User: The target is 8-oxo-dGTP diphosphatase from Rhodobacterales.

Target sequence: MNFRGAKIILFLGDDLLILRRDHTEGIPWPGYLDFPGGAREPGETGMECALRETIEEVGLDLGPEALSWELFYDGLWYFAAHLPASRVDDVVWGGEGEGWMMMSPEEFIAREDAIPHFRSVLRDYMDARDAR

Starting minibinder: MIVEVRAGDEVLEVERPAISGNLNYELSFDGITVEISSADEEEATEEDYELARRIAREAMRAARELLRRR

Predicted complex (target, then binder):
Amino acid sequence: MNFRGAKIILFLGDDLLILRRDHTEGIPWPGYLDFPGGAREPGETGMECALRETIEEVGLDLGPEALSWELFYDGLWYFAAHLPASRVDDVVWGGEGEGWMMMSPEEFIAREDAIPHFRSVLRDYMDARDAR
Amino acid sequence: MIVEVRAGDEVLEVERPAISGNLNYELSFDGITVEISSADEEEATEEDYELARRIAREAMRAARELLRRR
Repeated sequence: MNFRGAKIILFLGDDLLILRRDHTEGIPWPGYLDFPGGAREPGETGMECALRETIEEVGLDLGPEALSWELFYDGLWYFAAHLPASRVDDVVWGGEGEGWMMMSPEEFIAREDAIPHFRSVLRDYMDARDAR
Repeated sequence: MIVEVRAGDEVLEVERPAISGNLNYELSFDGITVEISSADEEEATEEDYELARRIAREAMRAARELLRRR
């Protein structure tokens, strides 16, 4: 499947690891709250893209077995992963963008400065998980 | 529009003229994959994607329920 990039809904405990995008003019969604992830590189699957970007951006080395939910929507792959809260201590900020933070999923869904379709994707994942 | 549901080596495929735009939507959870595709010259509208989203969620729910009974 041809795709533009991948994102990961990454829980460390009950909260999400969220990035702040650069305020650089001309990029998509400048200054918005974002999921870890980014553009595909040649030859990558969506899963490989999400895992690579997670290492690059926040220093967490996930295996493909950590990913449990997959969505392809409008050119992007989305995955979900759940790690223990203690993994916050393992985060190494990669320096791309304006930083990272922990945020409850309910807060992210409510934030007007979160990328709007990511709010919808997160809501869909939470609904699917809760129906499990 | 083509709706395909895959679980293990079982596959169900349904074709209906419900979405008019070009889209691809795929959802995988608990070993079940639901793929919705529609080919057209025009890009899918937001309404087309919302319909695809709803169909995929209902298909996933139904498939998970049936597999739980095994």

All structures are computed rather than measured, as is every verdict on whether binding strengthens, weakens or holds. What does N24D/L27I do to the starting design?

Model: Predicted binding is essentially unchanged, so the starting design remains the template, the best design so far and the basis of the next variant. Both substitutions lie in the binder's third strand, which pairs with a target strand through backbone hydrogen bonds. Asp24 rests against the target's Phe72 as Asn24 does. Ile27 keeps leucine's contact with target Trp69 but not with Leu71. Elsewhere, binder Asp30 settles against target Arg132, and binder Arg57 loses its salt bridge to target Asp127.

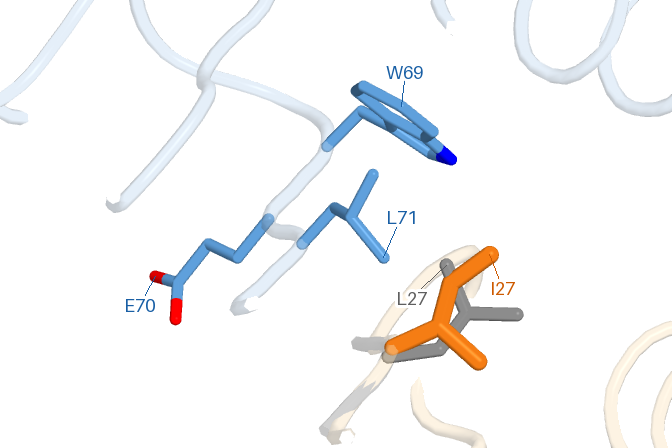
L27I, with the old side chain in gray, the new one in orange and target residues Trp69, Glu70 and Leu71 in blue. Each close-up shows one of several predicted models, with close polar atoms joined by dashes; the text follows the consensus of the predictions, so the two can differ.

User: What about F29T, further along that strand?

Model: It gives a predicted loss. The binder's Phe29 lies against the target's Trp69, Ala128, Arg129 and Arg132, where a strand meets the end of a helix. With threonine, the binder cannot be placed reliably on the target. A small polar side chain probably cannot cover the same surface as the ring.

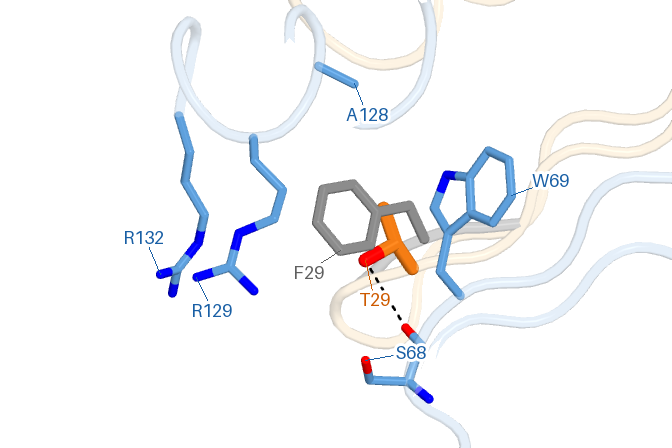
F29T beside target residues Trp69, Ala128, Arg129 and Arg132.

User: How does L27R fare?

Model: This variant also shows a predicted loss. Binder Leu27 touches the target's Trp69 and Leu71, whereas arginine leaves the arrangement of the complex uncertain. A charge is plausibly unwelcome on this hydrophobic patch.

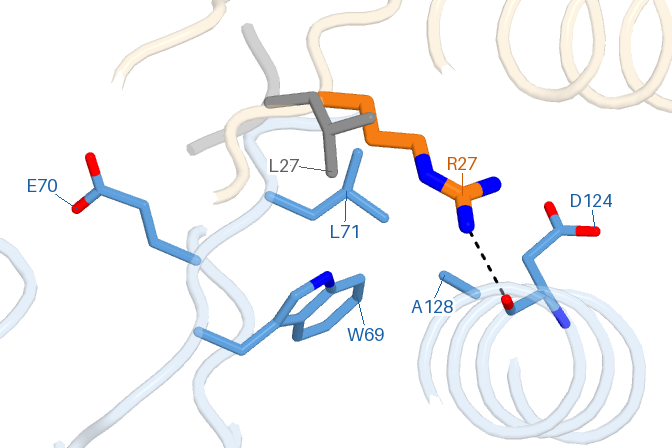
L27R with target residues Trp69, Leu71 and Asp124.

User: What happens with E26I/Y49W?

Model: The result is a large predicted gain, and this variant becomes the template. In the binder's third strand, Glu26 touches target Trp77. Ile26 instead lies against the target's Met1 and Phe72, preserving the backbone hydrogen bond to Phe72. In the binder's helix, Trp49 keeps tyrosine's contact with target Tyr73 and extends to Asp74. Both substitutions plausibly bury more nonpolar surface, though this variant cannot separate their contributions.

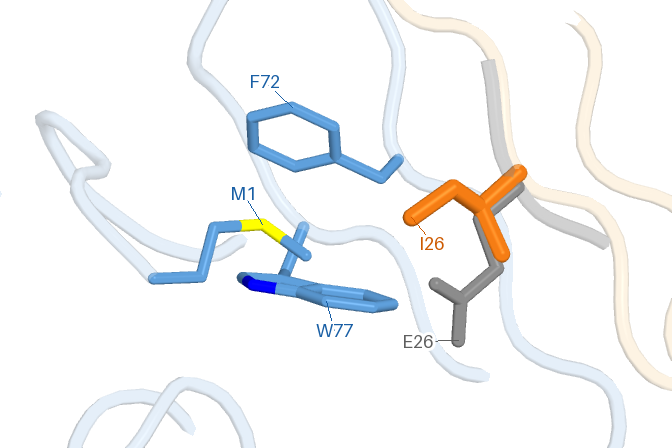
E26I among target residues Met1, Phe72 and Trp77.

User: And W49D on that template?

Model: A large loss is predicted. Binder Asp49 still touches the target's Tyr73 and even hydrogen bonds to it, but tryptophan's contact with target Asp74 is gone. The hydrogen bond apparently cannot replace a broad aromatic face, and a negative charge near Asp74 may add to the cost.

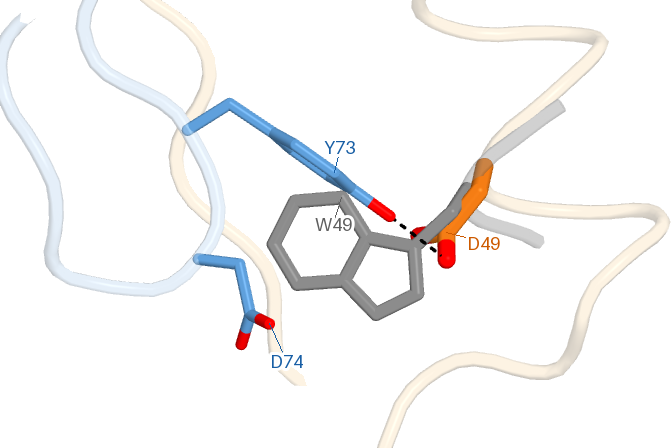
W49D next to target residues Tyr73 and Asp74.

User: What does I26M do?

Model: It leads to a predicted loss. Binder Met26 retains the backbone hydrogen bond to target Phe72, but its side chain meets Trp77 in place of Met1 and Phe72. Binder Asp30 gains a salt bridge to target Arg132 without making up the difference. Hydrophobicity alone seems insufficient at position 26, where branched isoleucine may fit better and favor the strand conformation.

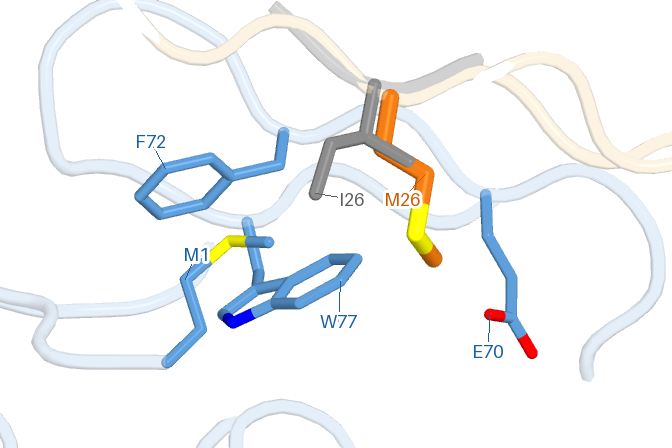
I26M with target residues Met1, Phe72 and Trp77.

User: How about R53M, in the helix?

Model: The prediction is a loss. The binder's Arg53 forms a salt bridge with the target's Asp124, which neutral methionine cannot do. Met53 leans on target Tyr73 instead, and binder Trp49 loses touch with target Asp74. The new nonpolar contact appears to be worth less than those it displaces.

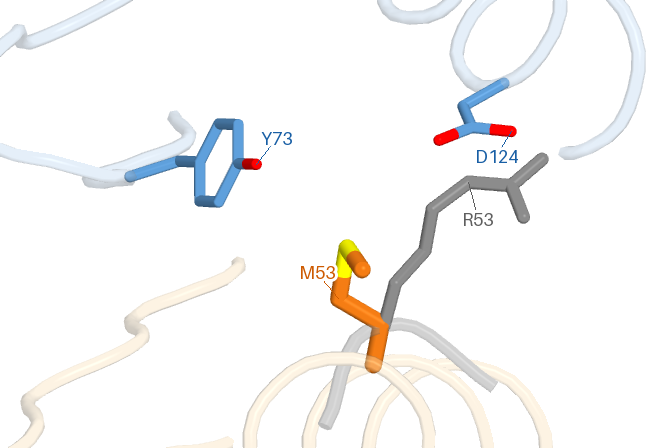
R53M near target residues Tyr73 and Asp124.

User: What comes of S28Q/F29L?

Model: This pair brings a large predicted loss. In the template, binder Ser28 makes a backbone hydrogen bond to target Glu70, while binder Phe29 sits between the target's Trp69 and its helix. The variant has no dependable modelled placement, so its contacts cannot show how the cost divides between the substitutions.

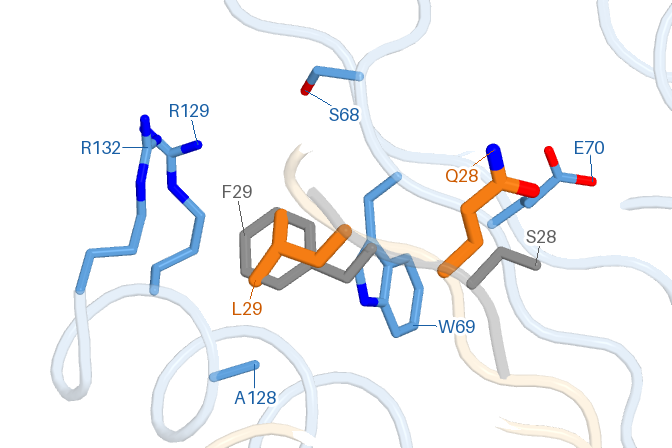
S28Q/F29L alongside target residues Trp69, Glu70, Ala128, Arg129 and Arg132.

User: And L27F/W49N?

Model: It comes out as a predicted loss. Binder Leu27 touches only target Trp69 in this template, whereas Phe27 also reaches Leu71 and Ala128, and binder Phe29 picks up target Tyr125. In the binder's helix, Asn49 keeps target Tyr73 but gives up Asp74. Removing the tryptophan may outweigh the added contacts, which would agree with W49D, but the effect of Phe27 alone is unknown.

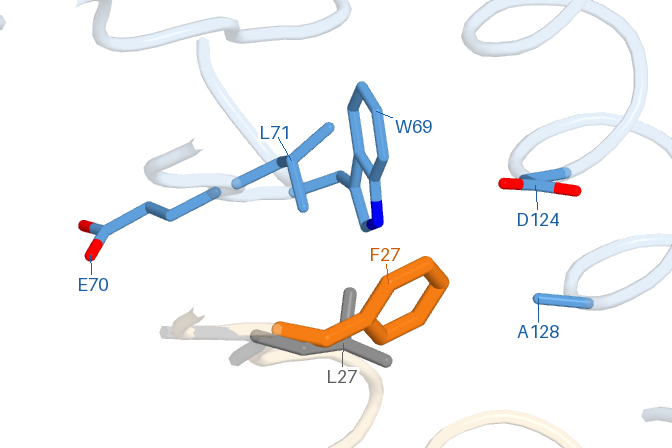
L27F with target residues Trp69, Leu71 and Ala128.

User: What does F29L do by itself?

Model: It causes a large predicted loss. Binder Leu29 still meets the target's Trp69 and Arg129 but no longer reaches Ala128 or Arg132. The site seems to need the span and flatness of a phenyl ring as well as its hydrophobicity. This substitution could account for the S28Q/F29L result, though that does not show Gln28 to be harmless.

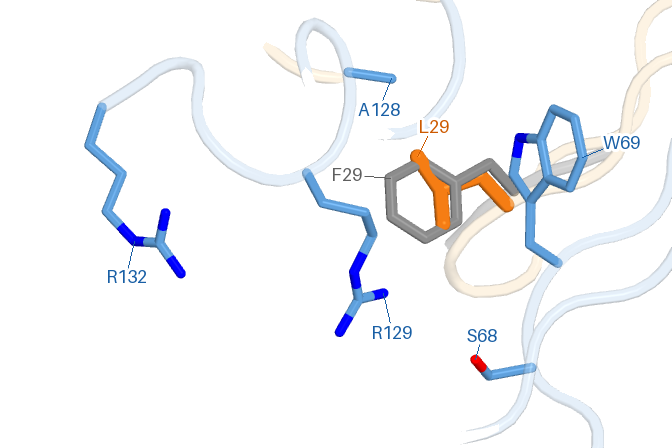
F29L beside target residues Trp69, Ala128, Arg129 and Arg132.

User: What is the effect of Y25E, in the third strand?

Model: A large predicted loss follows. Binder Glu25 touches the target's Leu71 and Tyr73 just as tyrosine does, and binder Arg53 gains a contact with Tyr73, so the contacts alone don't explain it. One likely cost is placing a carboxylate on a largely nonpolar surface that an aromatic ring otherwise covers.

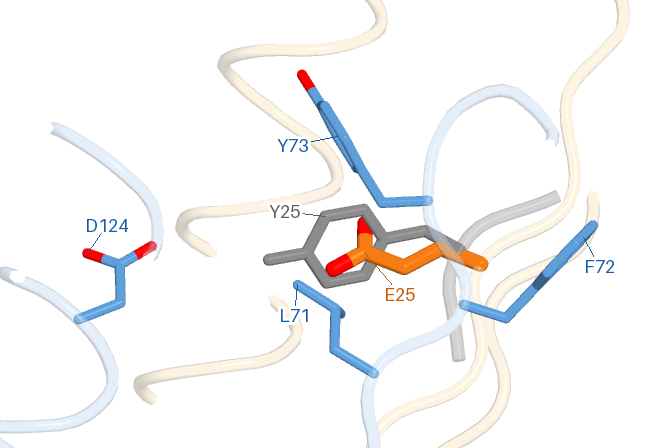
Y25E with target residues Leu71, Tyr73 and Asp124.

User: And Y25F at the same position?

Model: This is a predicted loss too, though smaller than with glutamate. Binder Phe25 keeps the contacts with target Leu71 and Tyr73, and binder Asp30 gains a salt bridge to target Arg132. The two variants suggest that both the ring and the hydroxyl of tyrosine matter, although no modelled contact reveals the hydroxyl's role.

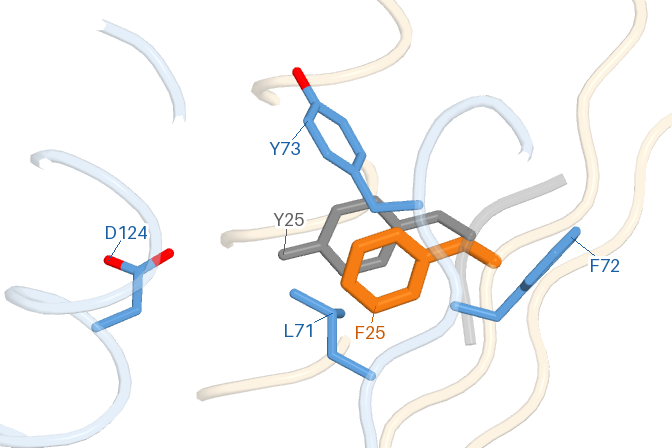
Y25F with target residues Leu71, Tyr73 and Asp124.

User: How does I26V/R64L compare with the template?

Model: Predicted binding stays about level, and the template is kept. Binder Val26, branched like isoleucine, holds both the backbone hydrogen bond and the side-chain contact with target Phe72, while trading Met1 for Trp77. In the binder's helix, Arg64 hydrogen bonds to the backbone of target Ala128 but also lies against the positively charged Arg132. Leu64 makes no lasting contact with the target. Losing a hydrogen bond and relieving a repulsion may roughly cancel.

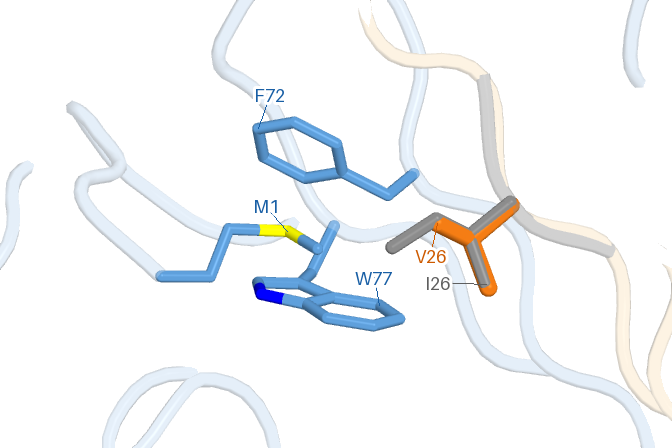
I26V among target residues Met1, Phe72 and Trp77.

User: What about L51A/A59Q, both in the helix?

Model: The pair yields a predicted gain and is carried forward in the template. Neither position makes a persistent contact with the target, before or after. At the interface, binder Asp30 gains a salt bridge to target Arg132, but that also appears in variants that fare worse. The contacts leave the gain unexplained, though an indirect effect on how the helix sits is possible.

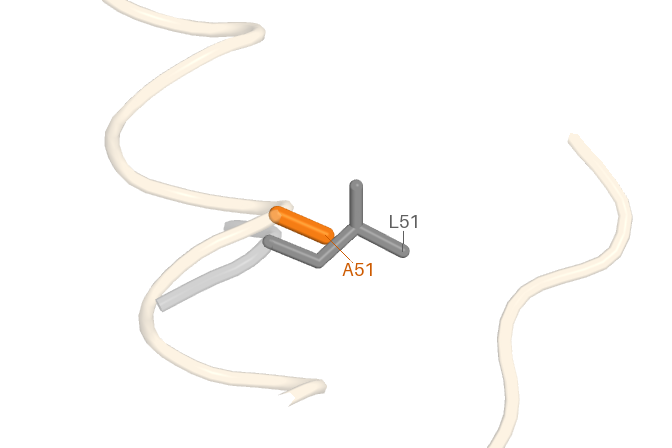
L51A, with no target residue near enough to be drawn.

User: What does N24S/F29L do?

Model: It produces a large predicted loss. Binder Ser24 preserves asparagine's contact with target Phe72, while binder Leu29 keeps the target's Trp69 and Arg132 but loses Ala128 and Arg129. Leucine is the likely cause, since F29L alone is similarly costly.

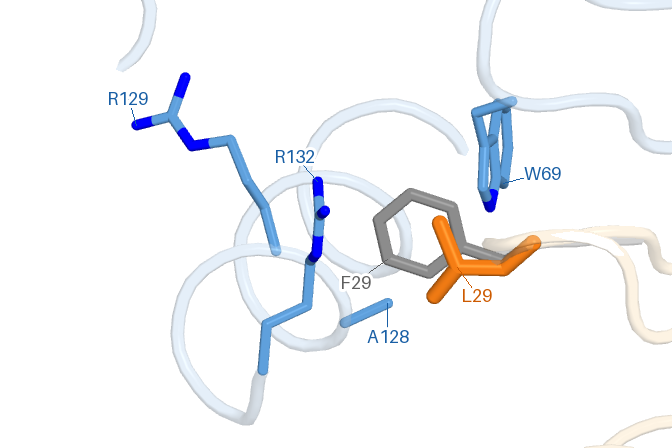
F29L with target residues Trp69, Ala128, Arg129 and Arg132.

User: And N24H?

Model: A gain is predicted, making this variant the template. Binder Asn24 touches only the target's Phe72, whereas His24 also reaches Met1. The imidazole ring probably offers a broader surface to the same patch that binder Ile26 contacts.

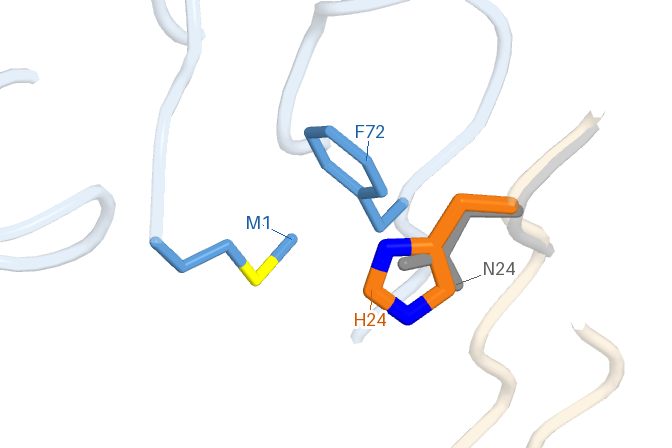
N24H next to target residues Met1 and Phe72.

User: How does L12F/F29W turn out?

Model: It registers a predicted loss. Position 12, in the binder's second strand, has no stable target contact with either side chain. Binder Trp29 meets the same target residues as phenylalanine, but neighboring Asp30 no longer rests against target Arg132. The larger ring may crowd the site, or Phe12 may disturb the binder's fold, and this variant cannot distinguish the two.

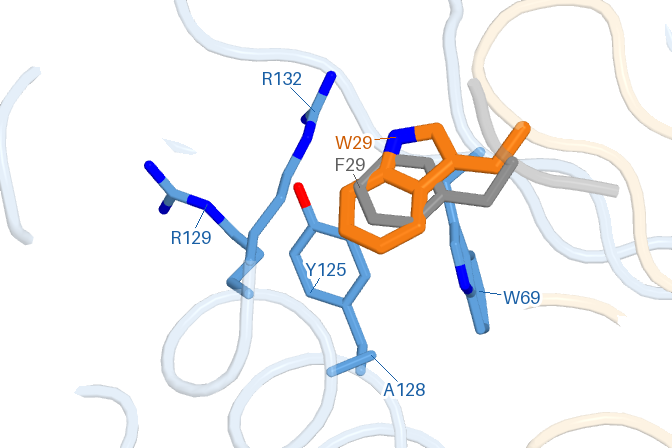
F29W amid target residues Trp69, Tyr125, Ala128, Arg129 and Arg132.

User: What happens with R53L?

Model: The outcome is a predicted loss. Binder Arg53 lies against target Asp124 and forms a salt bridge with it, whereas Leu53 only grazes target Tyr73. Binder Trp49 also loses its contact with target Asp74. This echoes R53M and suggests that arginine both supplies a charge pair and helps position the helix.

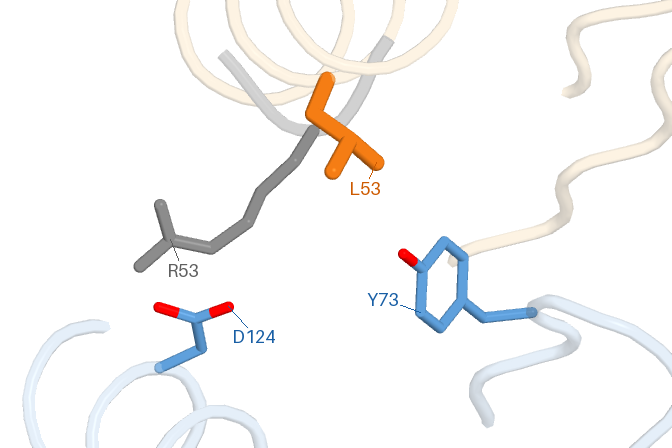
R53L near target residues Tyr73 and Asp124.

User: Which design is best overall, and what does this target want from a binder?

Model: The best carries N24H/E26I/Y49W/L51A/A59Q, with a large predicted gain over the start and a confidently modelled interface.

Its sequence is: MIVEVRAGDEVLEVERPAISGNLHYILSFDGITVEISSADEEEATEEDWEAARRIAREQMRAARELLRRR

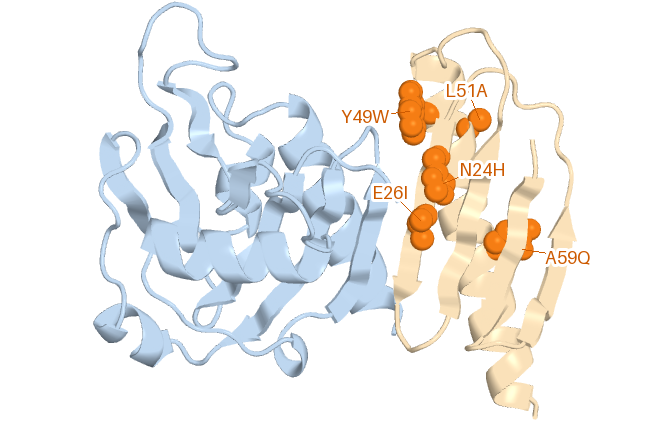
The whole final complex, with the target in pale blue, the binder in pale orange and side chains that differ from the start as orange spheres.

The predictions favor a binder strand that pairs with the target's strand, joining the backbones of binder positions 26 and 28 to target Phe72 and Glu70. On one face, binder His24 and a branched hydrophobic residue at 26, isoleucine or perhaps valine, cover the patch around target Phe72. On the other, binder Tyr25 lies on target Leu71 and Tyr73, and a hydrophobic residue such as leucine at 27 meets target Trp69. Binder Phe29 spans the target's Trp69, Ala128, Arg129 and Arg132, and every variant replacing it shows a predicted loss.

From the binder's helix, the predictions favor tryptophan at 49 against target Tyr73 and Asp74, and arginine at 53 paired with target Asp124. Binder Ala51 and Gln59 are favored as a pair, for reasons the contacts don't reveal.

The changes to avoid in the binder, by these predictions, are glutamate or even phenylalanine at 25, methionine at 26, arginine at 27, smaller side chains at 29, small polar ones at 49 and nonpolar ones at 53.